A nanobody against a DsrE family protein

The surface that the nanobody came to cover on its target, a DsrE family protein, was made of short helical stretches and their neighbouring loops. It mixed acidic and other polar side chains with several leucines and a tryptophan. All structures and binding outcomes here were computed, and none was measured in an experiment.

Target sequence: MHWTILIKSHPDAHGNPVLQGLRVAAAACADGVEISLFLAEEAALLALHTEALSERQRVHHDLMAEIQELGVAIHVIGFEWLQEAKGQTLRPGIQIASMKTLVRQMKLSDQVITL

Starting nanobody: QVQLVESGGGLVQAGGSLRLSCAASGNIGRAAIMGWYRQTPGSQRELVATILKVGTEYAGNTNYVDSVKGRFTISGDNAKNTVYLQMSSLKPEDTAVYYCNLVNPNLSKPSKDEYWGQGTQVTVSS

The two are predicted to dock like this:
């Protein structure tokens, strides 16, 4: 069984939908579901290789690291201009992907969850 | 519309210091990349430093070109939508027009979604 989880919400959004998506990914993976996690739009900011300076940021970073340790592939869409034009560094283990890759993965999944 | 207003440029002797300010107004979004670029006659505009401004609870990176590392510091005041470039140990090679730049990640990425200030002259005499 395979799920695609697409997180689009701003990391600082009210209600912390990023955290909700990451928790679903971790719980589903622990229950034996194959997860492909995609970060797009404002959530692409989660792919930044930066120090966590707030509790929210630390929780996001810790949970992403836990998910990666469980073997979940984490992809980011739209990160190239941050990397190439503005000198930002990609968080280790995250892979740059295209919208085409996301669509292909969605078509192969049993569930698609968007946050 | 976003407007950027630079200040703090001027004439300074080598080894001196200056602090540039860039105040942003308008709809800058919740996460903006702001930075300083510089340009000398006959050259392309060069990145100097960037800072990612992310909300009140999420922080981002600062980045510098190698030639200014250890001498220049970029910082921000989110309450004022202002970024600063503290320039120390200035060299004649730092003489340039310094431009403030803002990019809003929530916009489509054609070149016209970038915003630039008018520039401020920094002149470092030997």
């Amino acid at each position: 069984m395979h799920w695609t989880i697409l997180i689009k919400s701003h990391p600082d959004a009210h209600g912390n939908p990023v955290l909700q998506g990451l928790r679903v990914a971790a719980a589903a993976c622990a229950d034996g579901v194959e997860i492909s996690l995609f970060l797009a739009e404002e959530a692409a900011l989660l792919a930044l290789h930066t120090e966590a300076l707030s509790e929210r940021q630390r929780v996001h970073h810790d949970l992403m690291a836990e998910i990666q340790e469980l073997g979940v592939a984490i992809h980011v869409i739209g990160f190239e201009w941050l990397q190439e034009a503005k000198g930002q560094t990609l968080r280790p283990g995250i892979q740059i992907a295209s919208m085409k890759t996301l669509v292909r993965q969605m078509k192969l999944s049993d569930q698609v969850i968007t946050l | 519309q976003v407007q950027l207003v630079e200040s703090g440029g001027g004439l300074v002797q080598a080894g001196g210091s200056l602090r540039l300010s860039c105040a942003a107004s308008g709809n800058i979004g919740r996460a903006a990349i702001m930075g300083w670029y510089r340009q000398t006659p006959g050259s392309q505009r060069e990145l100097v430093a960037t800072i990612l401004k992310v909300g009140t609870e999420y922080a981002g990176n600062t980045n510098y070109v190698d030639s200014v590392k250890g001498r220049f510091t970029i910082s921000g005041d989110n309450a004022k939508n202002t970024v600063y470039l503290q320039m120390s140990s200035l060299k004649p090679e730092d003489t340039a027009v310094y431009y403030c730049n803002l990019v809003n990640p929530n916009l489509s990425k054609p070149s016209k979604d970038e915003y630039w200030g008018q520039g401020t002259q920094v002149t470092v005499s030997s």

Residues are numbered sequentially along each chain, not by an antibody scheme. Each design was made from the template, meaning the best design up to that point.

1. The first design changed binder Arg30 to Lys in CDR1 and Asn106 to Ser in CDR3. The starting nanobody had no reliable placement on the target, so neither residue had assignable contacts. Predicted affinity stayed about the same, and the template was kept. The nanobody remained unplaced after these conservative swaps.

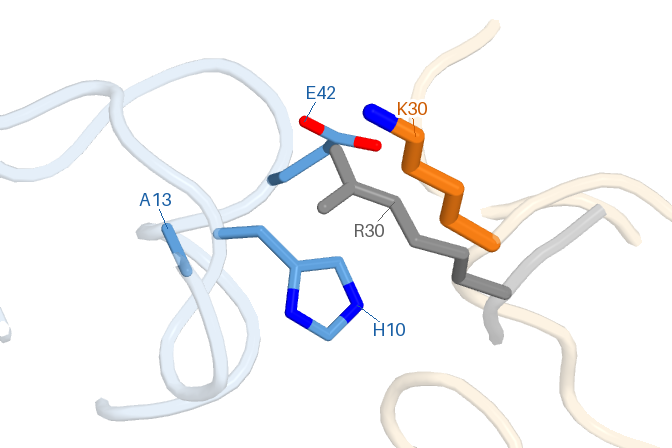
Binder Arg30 to Lys, with the old side chain in gray, the new in orange, and target His10, Ala13 and Glu42 in blue. Each close-up shows one of several predicted models, with close polar atoms joined by dashes; the text goes by what most predictions agree on, which may be fewer bonds.

2. In CDR2, Glu57 to Arg reversed a charge and Tyr58 to Phe removed a hydroxyl, again at positions without known partners. Predicted affinity decreased, and both edits were dropped. With neither version convincingly docked, contacts could not explain the loss.

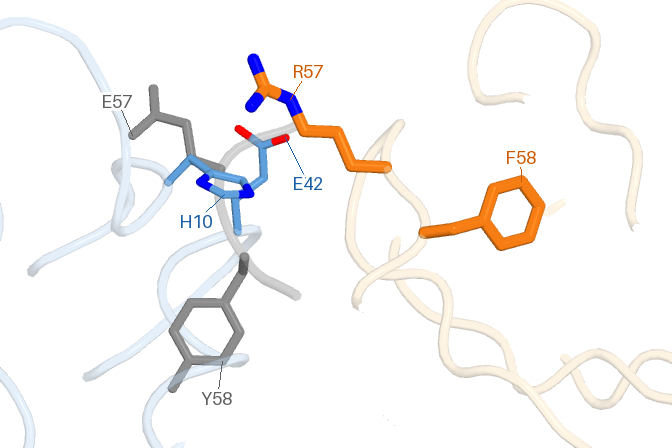
Binder Glu57 to Arg and Tyr58 to Phe, with target His10 and Glu42 and the old binder laid onto the new pose.

3. Next came Ile33 to Gln in CDR1 and Lys109 to Trp in CDR3, whose original contacts were likewise undefined. There was no appreciable change in predicted affinity, so the starting nanobody remained the template. Making one loop more polar and the other more aromatic did not settle its orientation.

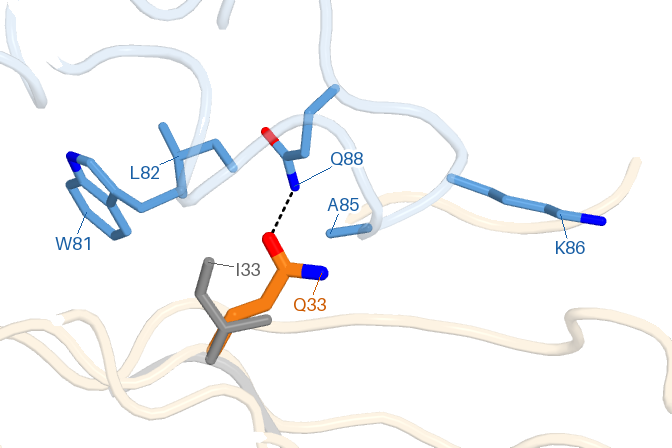
Binder Ile33 to Gln, with target Trp81, Leu82, Ala85, Lys86 and Gln88.

4. Two CDR3 edits, Ser108 to Arg and Pro110 to Leu, were made on the still unplaced template. Predicted affinity increased, and this design became the template. The nanobody now had a defined pose: its Arg108 formed salt bridges with target Glu41 and Glu42, and its Leu110 lay against target Trp81. A cation beside paired carboxylates and an aliphatic group against an indole probably anchored the loop, though their contributions could not be separated.

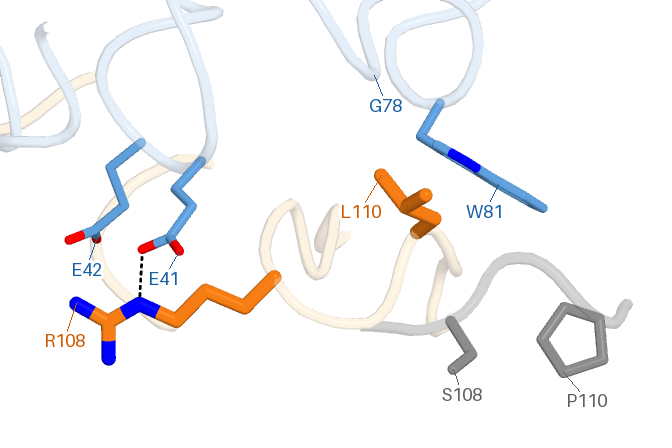
Binder Ser108 to Arg and Pro110 to Leu, with target Glu41, Glu42, Gly78 and Trp81 and the old binder laid onto the new pose.

5. This design combined Arg30 to Phe in CDR1 with Leu52 to Ile in CDR2. The arginine had made a salt bridge to target Glu42, plus packing and a backbone hydrogen bond with His10; the leucine had rested against target Leu48 and Gln88. The pair decreased predicted affinity and was discarded. The pose became uncertain, plausibly because phenylalanine could not replace the charge pairing, although the isoleucine may have contributed.

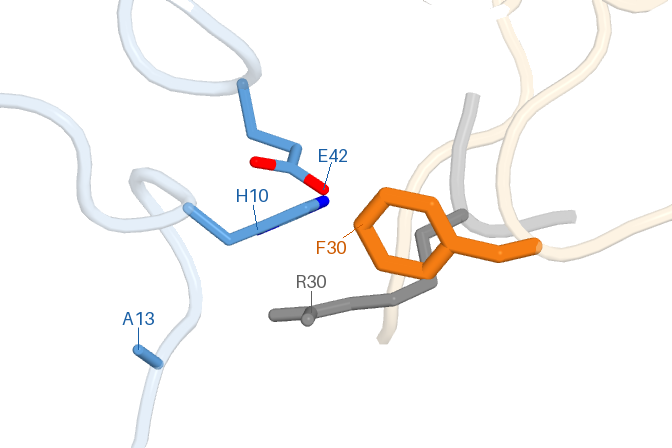
Binder Arg30 to Phe, with target His10, Ala13 and Glu42.

6. Thr56 to Ser altered a CDR2 residue with a backbone hydrogen bond to target Asp12, while Glu114 to Ser altered a CDR3 residue with no persistent partner. Predicted affinity decreased, leaving the template unchanged. The nanobody could no longer be placed reliably. Serine can make the same backbone bond, so the contacts offered no clear explanation.

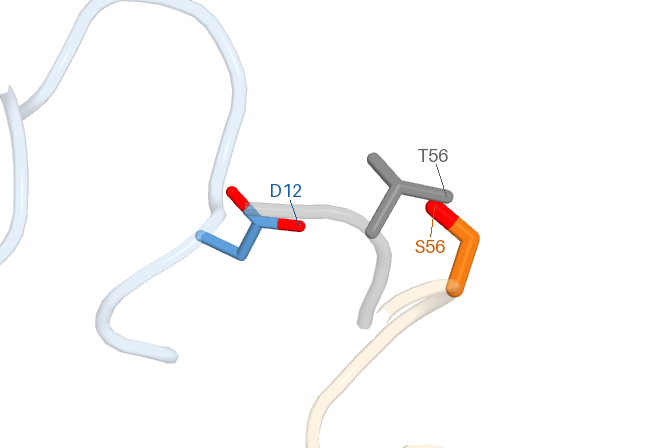
Binder Thr56 to Ser beside target Asp12, with the variant laid onto the template's pose.

7. The edits were Ala59 to Met in CDR2 and Pro105 to Leu in CDR3. The alanine had shared a backbone hydrogen bond with target Gln57, and the proline had grazed target Trp81 and Leu82. An increase in predicted affinity made this the new template. Binder Met59 found no lasting partner and Leu105 only brushed the same two residues, but framework Asn61 gained a hydrogen bond to target Gln88. The benefit may therefore have come indirectly, through how the loops sat.

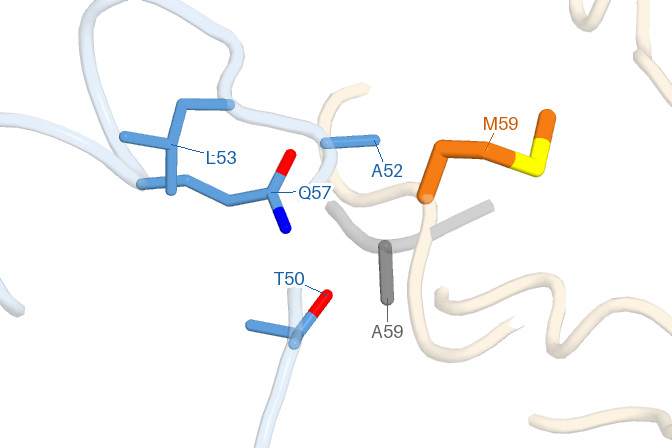
Binder Ala59 to Met, with target Thr50, Ala52, Leu53 and Gln57.

8. Within CDR3, Asn106 to Pro accompanied Lys112 to Ser. The asparagine had lightly touched target Trp81, while the lysine had leaned on that ring and formed a salt bridge with target Glu84. Predicted affinity decreased sharply, and the design was set aside. No dependable pose remained. Proline may have distorted the loop by restricting its backbone, but this design alone could not distinguish that from the loss of the lysine.

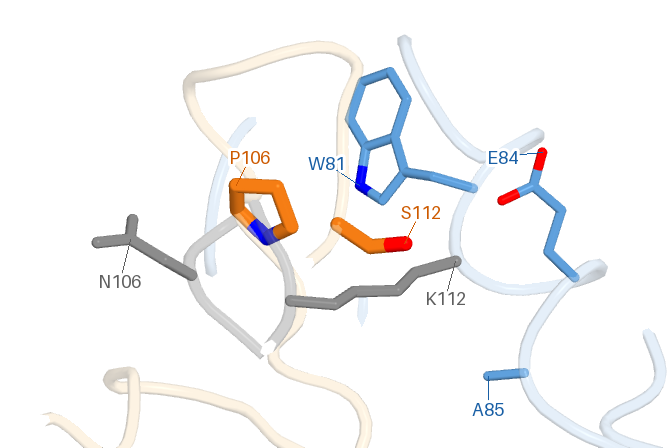
Binder Lys112 to Ser and Asn106 to Pro, with target Trp81, Glu84 and Ala85.

9. Binder Thr50 to Ser in CDR2 was paired with Leu107 to Ile in CDR3. The threonine had just reached target Lys86, and the leucine had nestled among target Glu41, Glu42, Leu45 and Leu82. Predicted affinity was essentially unchanged, and neither edit was kept. The serine made no stable contact, while the isoleucine exchanged target Leu82 for Trp81. CDR2 gained contacts with target Thr50 and Ser54 but lost one with Gln57. A similarly sized hydrophobic residue seemed acceptable at binder position 107.

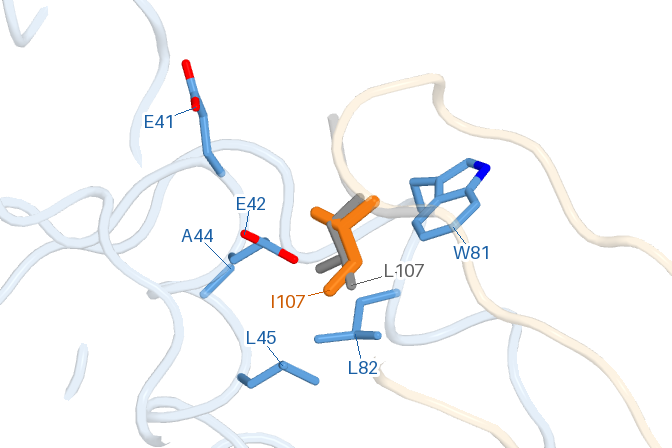
Binder Leu107 to Ile, with target Glu41, Glu42, Ala44, Leu45, Trp81 and Leu82.

10. Leu52 to Asn in CDR2 was combined with Lys112 to Ser in CDR3. The leucine had contacted target Leu48, and the lysine target Trp81 and Glu84. Predicted affinity increased, and both edits entered the template. Binder Asn52 hydrogen-bonded to target Gln88, and binder Ser112 stayed against target Trp81 while bonding to Lys86. The binder's Met59 also gained packing with target Leu53 and Ser54, and its Leu105 with Lys86, although its Ile33 left target Ala85. These gains apparently outweighed the lost salt bridge, making proline the likelier cause of the decrease in design 8.

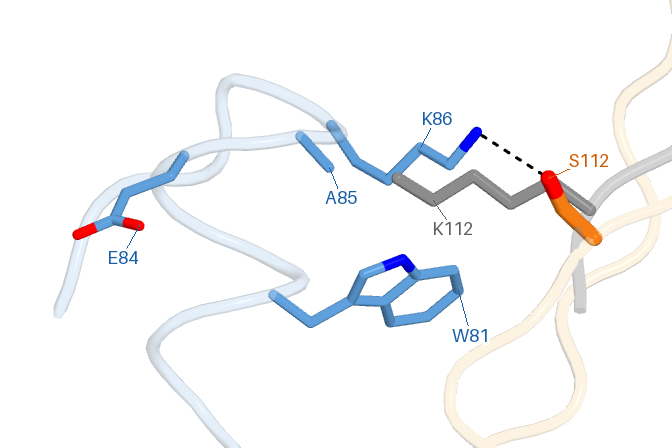
Binder Lys112 to Ser, with target Trp81, Glu84, Ala85 and Lys86.

11. In CDR2, Asn52 to Leu removed the amide bonded to target Gln88, and Val54 to Ser replaced a side chain resting on target Leu45. Predicted affinity held roughly level, and the template stood. The leucine returned to target Leu48, while the serine only skimmed target His10, Asp12 and Leu45. Binder position 52 seemed able to use either polar or nonpolar contacts, unless the two edits offset each other.

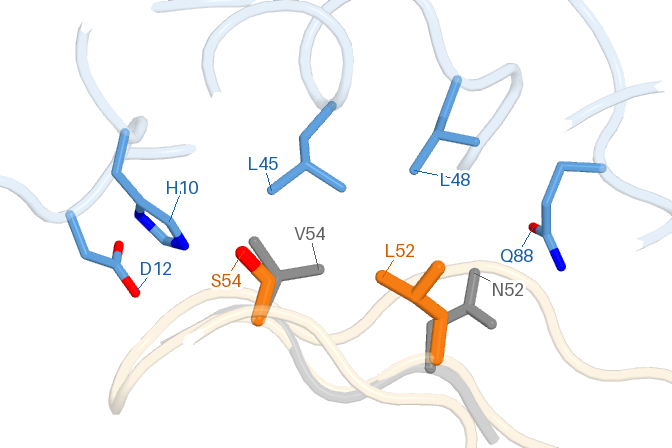
Binder Val54 to Ser and Asn52 to Leu, with target His10, Asp12, Leu45, Leu48 and Gln88.

12. CDR1 received Ala31 to Val and Met34 to Val. The alanine had sat against target Leu45, whereas the methionine had no consistent target contact. A large decrease in predicted affinity followed, and neither edit was retained. Binder Val31 still met target Leu45, binder Val34 had no partner, and binder Met59 lost target Ser54. Such small changes hardly explained the result; crowding at position 31 or altered packing beneath the loop were possibilities.

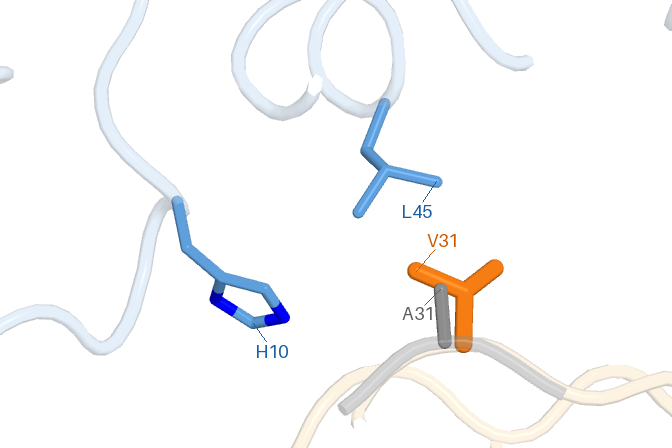
Binder Ala31 to Val, with target His10 and Leu45.

13. Binder Met34 to Val, away from the contacts, was now joined by Val54 to Ser, at the residue lying on target Leu45. Predicted affinity decreased, so the template was kept. The serine made only glancing contacts, and binder Met59 shifted from target Leu53 and Ser54 to Leu48 and Thr50. Both designs carrying Val34 had lost ground, suggesting that the methionine supported the nanobody's own structure, though that edit was never tested alone.

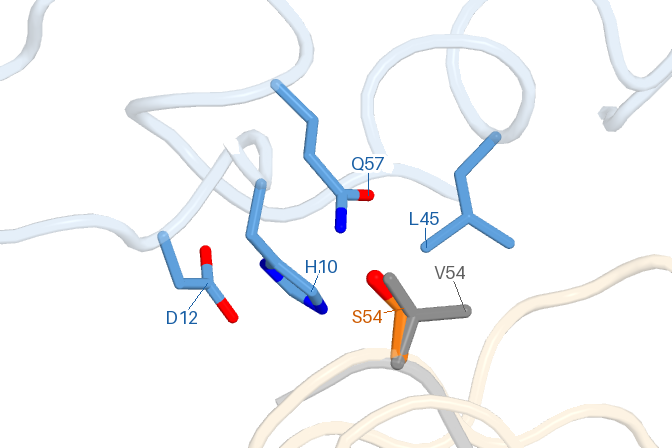
Binder Val54 to Ser, with target His10, Asp12, Leu45 and Gln57.

14. Binder Val54 to Ser was next paired with Asp113 to Thr in CDR3. Of the old residues, only the valine had steadily touched the target, at Leu45. This combination decreased predicted affinity and was dropped. The serine scarcely reached target Leu45 and Gln57, the threonine found no partner, and binder Met59 lost target Leu53 and Ser54. Weaker hydrophobic packing may have mattered, but design 11 suggested that any cost of the serine depended on its context.

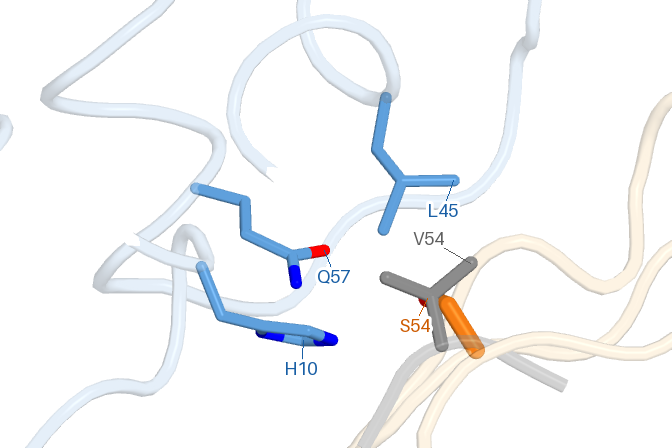
Binder Val54 to Ser, with target His10, Leu45 and Gln57.

15. Gly55 to Lys in CDR2 and Leu107 to Arg in CDR3 each added a positive charge. The glycine had lain at the edge of target His10 and Asp12, and the leucine among target Glu41, Glu42, Leu45, Trp81 and Leu82. Predicted affinity decreased steeply, and the edits were rejected. The binding orientation was no longer defined. Despite the nearby acids, arginine probably suited this partly hydrophobic site poorly, and lysine may not have fitted in place of glycine.

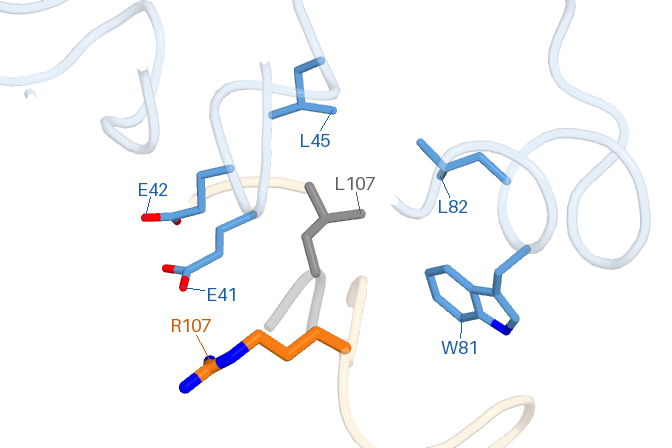
Binder Leu107 to Arg, with target Glu41, Glu42, Leu45, Trp81 and Leu82 and the variant laid onto the template's pose.

Design 10 was the best overall, carrying Leu52 to Asn, Ala59 to Met, Pro105 to Leu, Ser108 to Arg, Pro110 to Leu and Lys112 to Ser. Its predicted affinity had increased greatly over the start, although the modelled interface was only moderately certain.

Final nanobody: QVQLVESGGGLVQAGGSLRLSCAASGNIGRAAIMGWYRQTPGSQRELVATINKVGTEYMGNTNYVDSVKGRFTISGDNAKNTVYLQMSSLKPEDTAVYYCNLVNLNLRKLSSDEYWGQGTQVTVSS

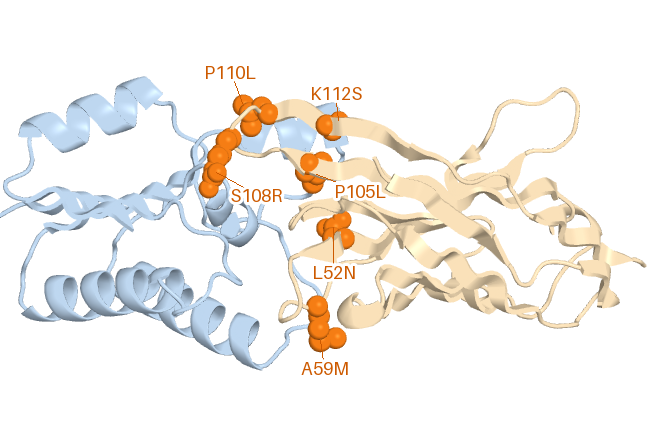
The whole final complex, with the target in pale blue, the binder in pale orange and side chains that differ from the start as orange spheres.

The predictions favored a binder that met the target's Glu41 and Glu42 with positive charge, supplied by Arg108 and Arg30, while covering target Leu45, Trp81 and Leu82 with aliphatic side chains. That cover came from leucine or isoleucine at binder position 107, leucines at 105 and 110, and the smaller Ala31 and Val54. Neutral polar residues at binder positions 52 and 112 reached target Gln88 and Lys86, though leucine also appeared acceptable at 52. In the final model, binder Thr56 bonded to target Asp12, binder Glu57 paired with target Arg56, binder Tyr58 engaged target Pro11 and His60, and binder Met59 covered the loop around target Leu53.

The changes to avoid, each seen only alongside another edit, were an aromatic at binder position 30, valine at 31 or 34, proline at 106, and long cationic side chains at 55 or 107. Charge reversal at 57 and serine at 56 also appeared in disfavored designs, and serine at 54 never accompanied a predicted gain.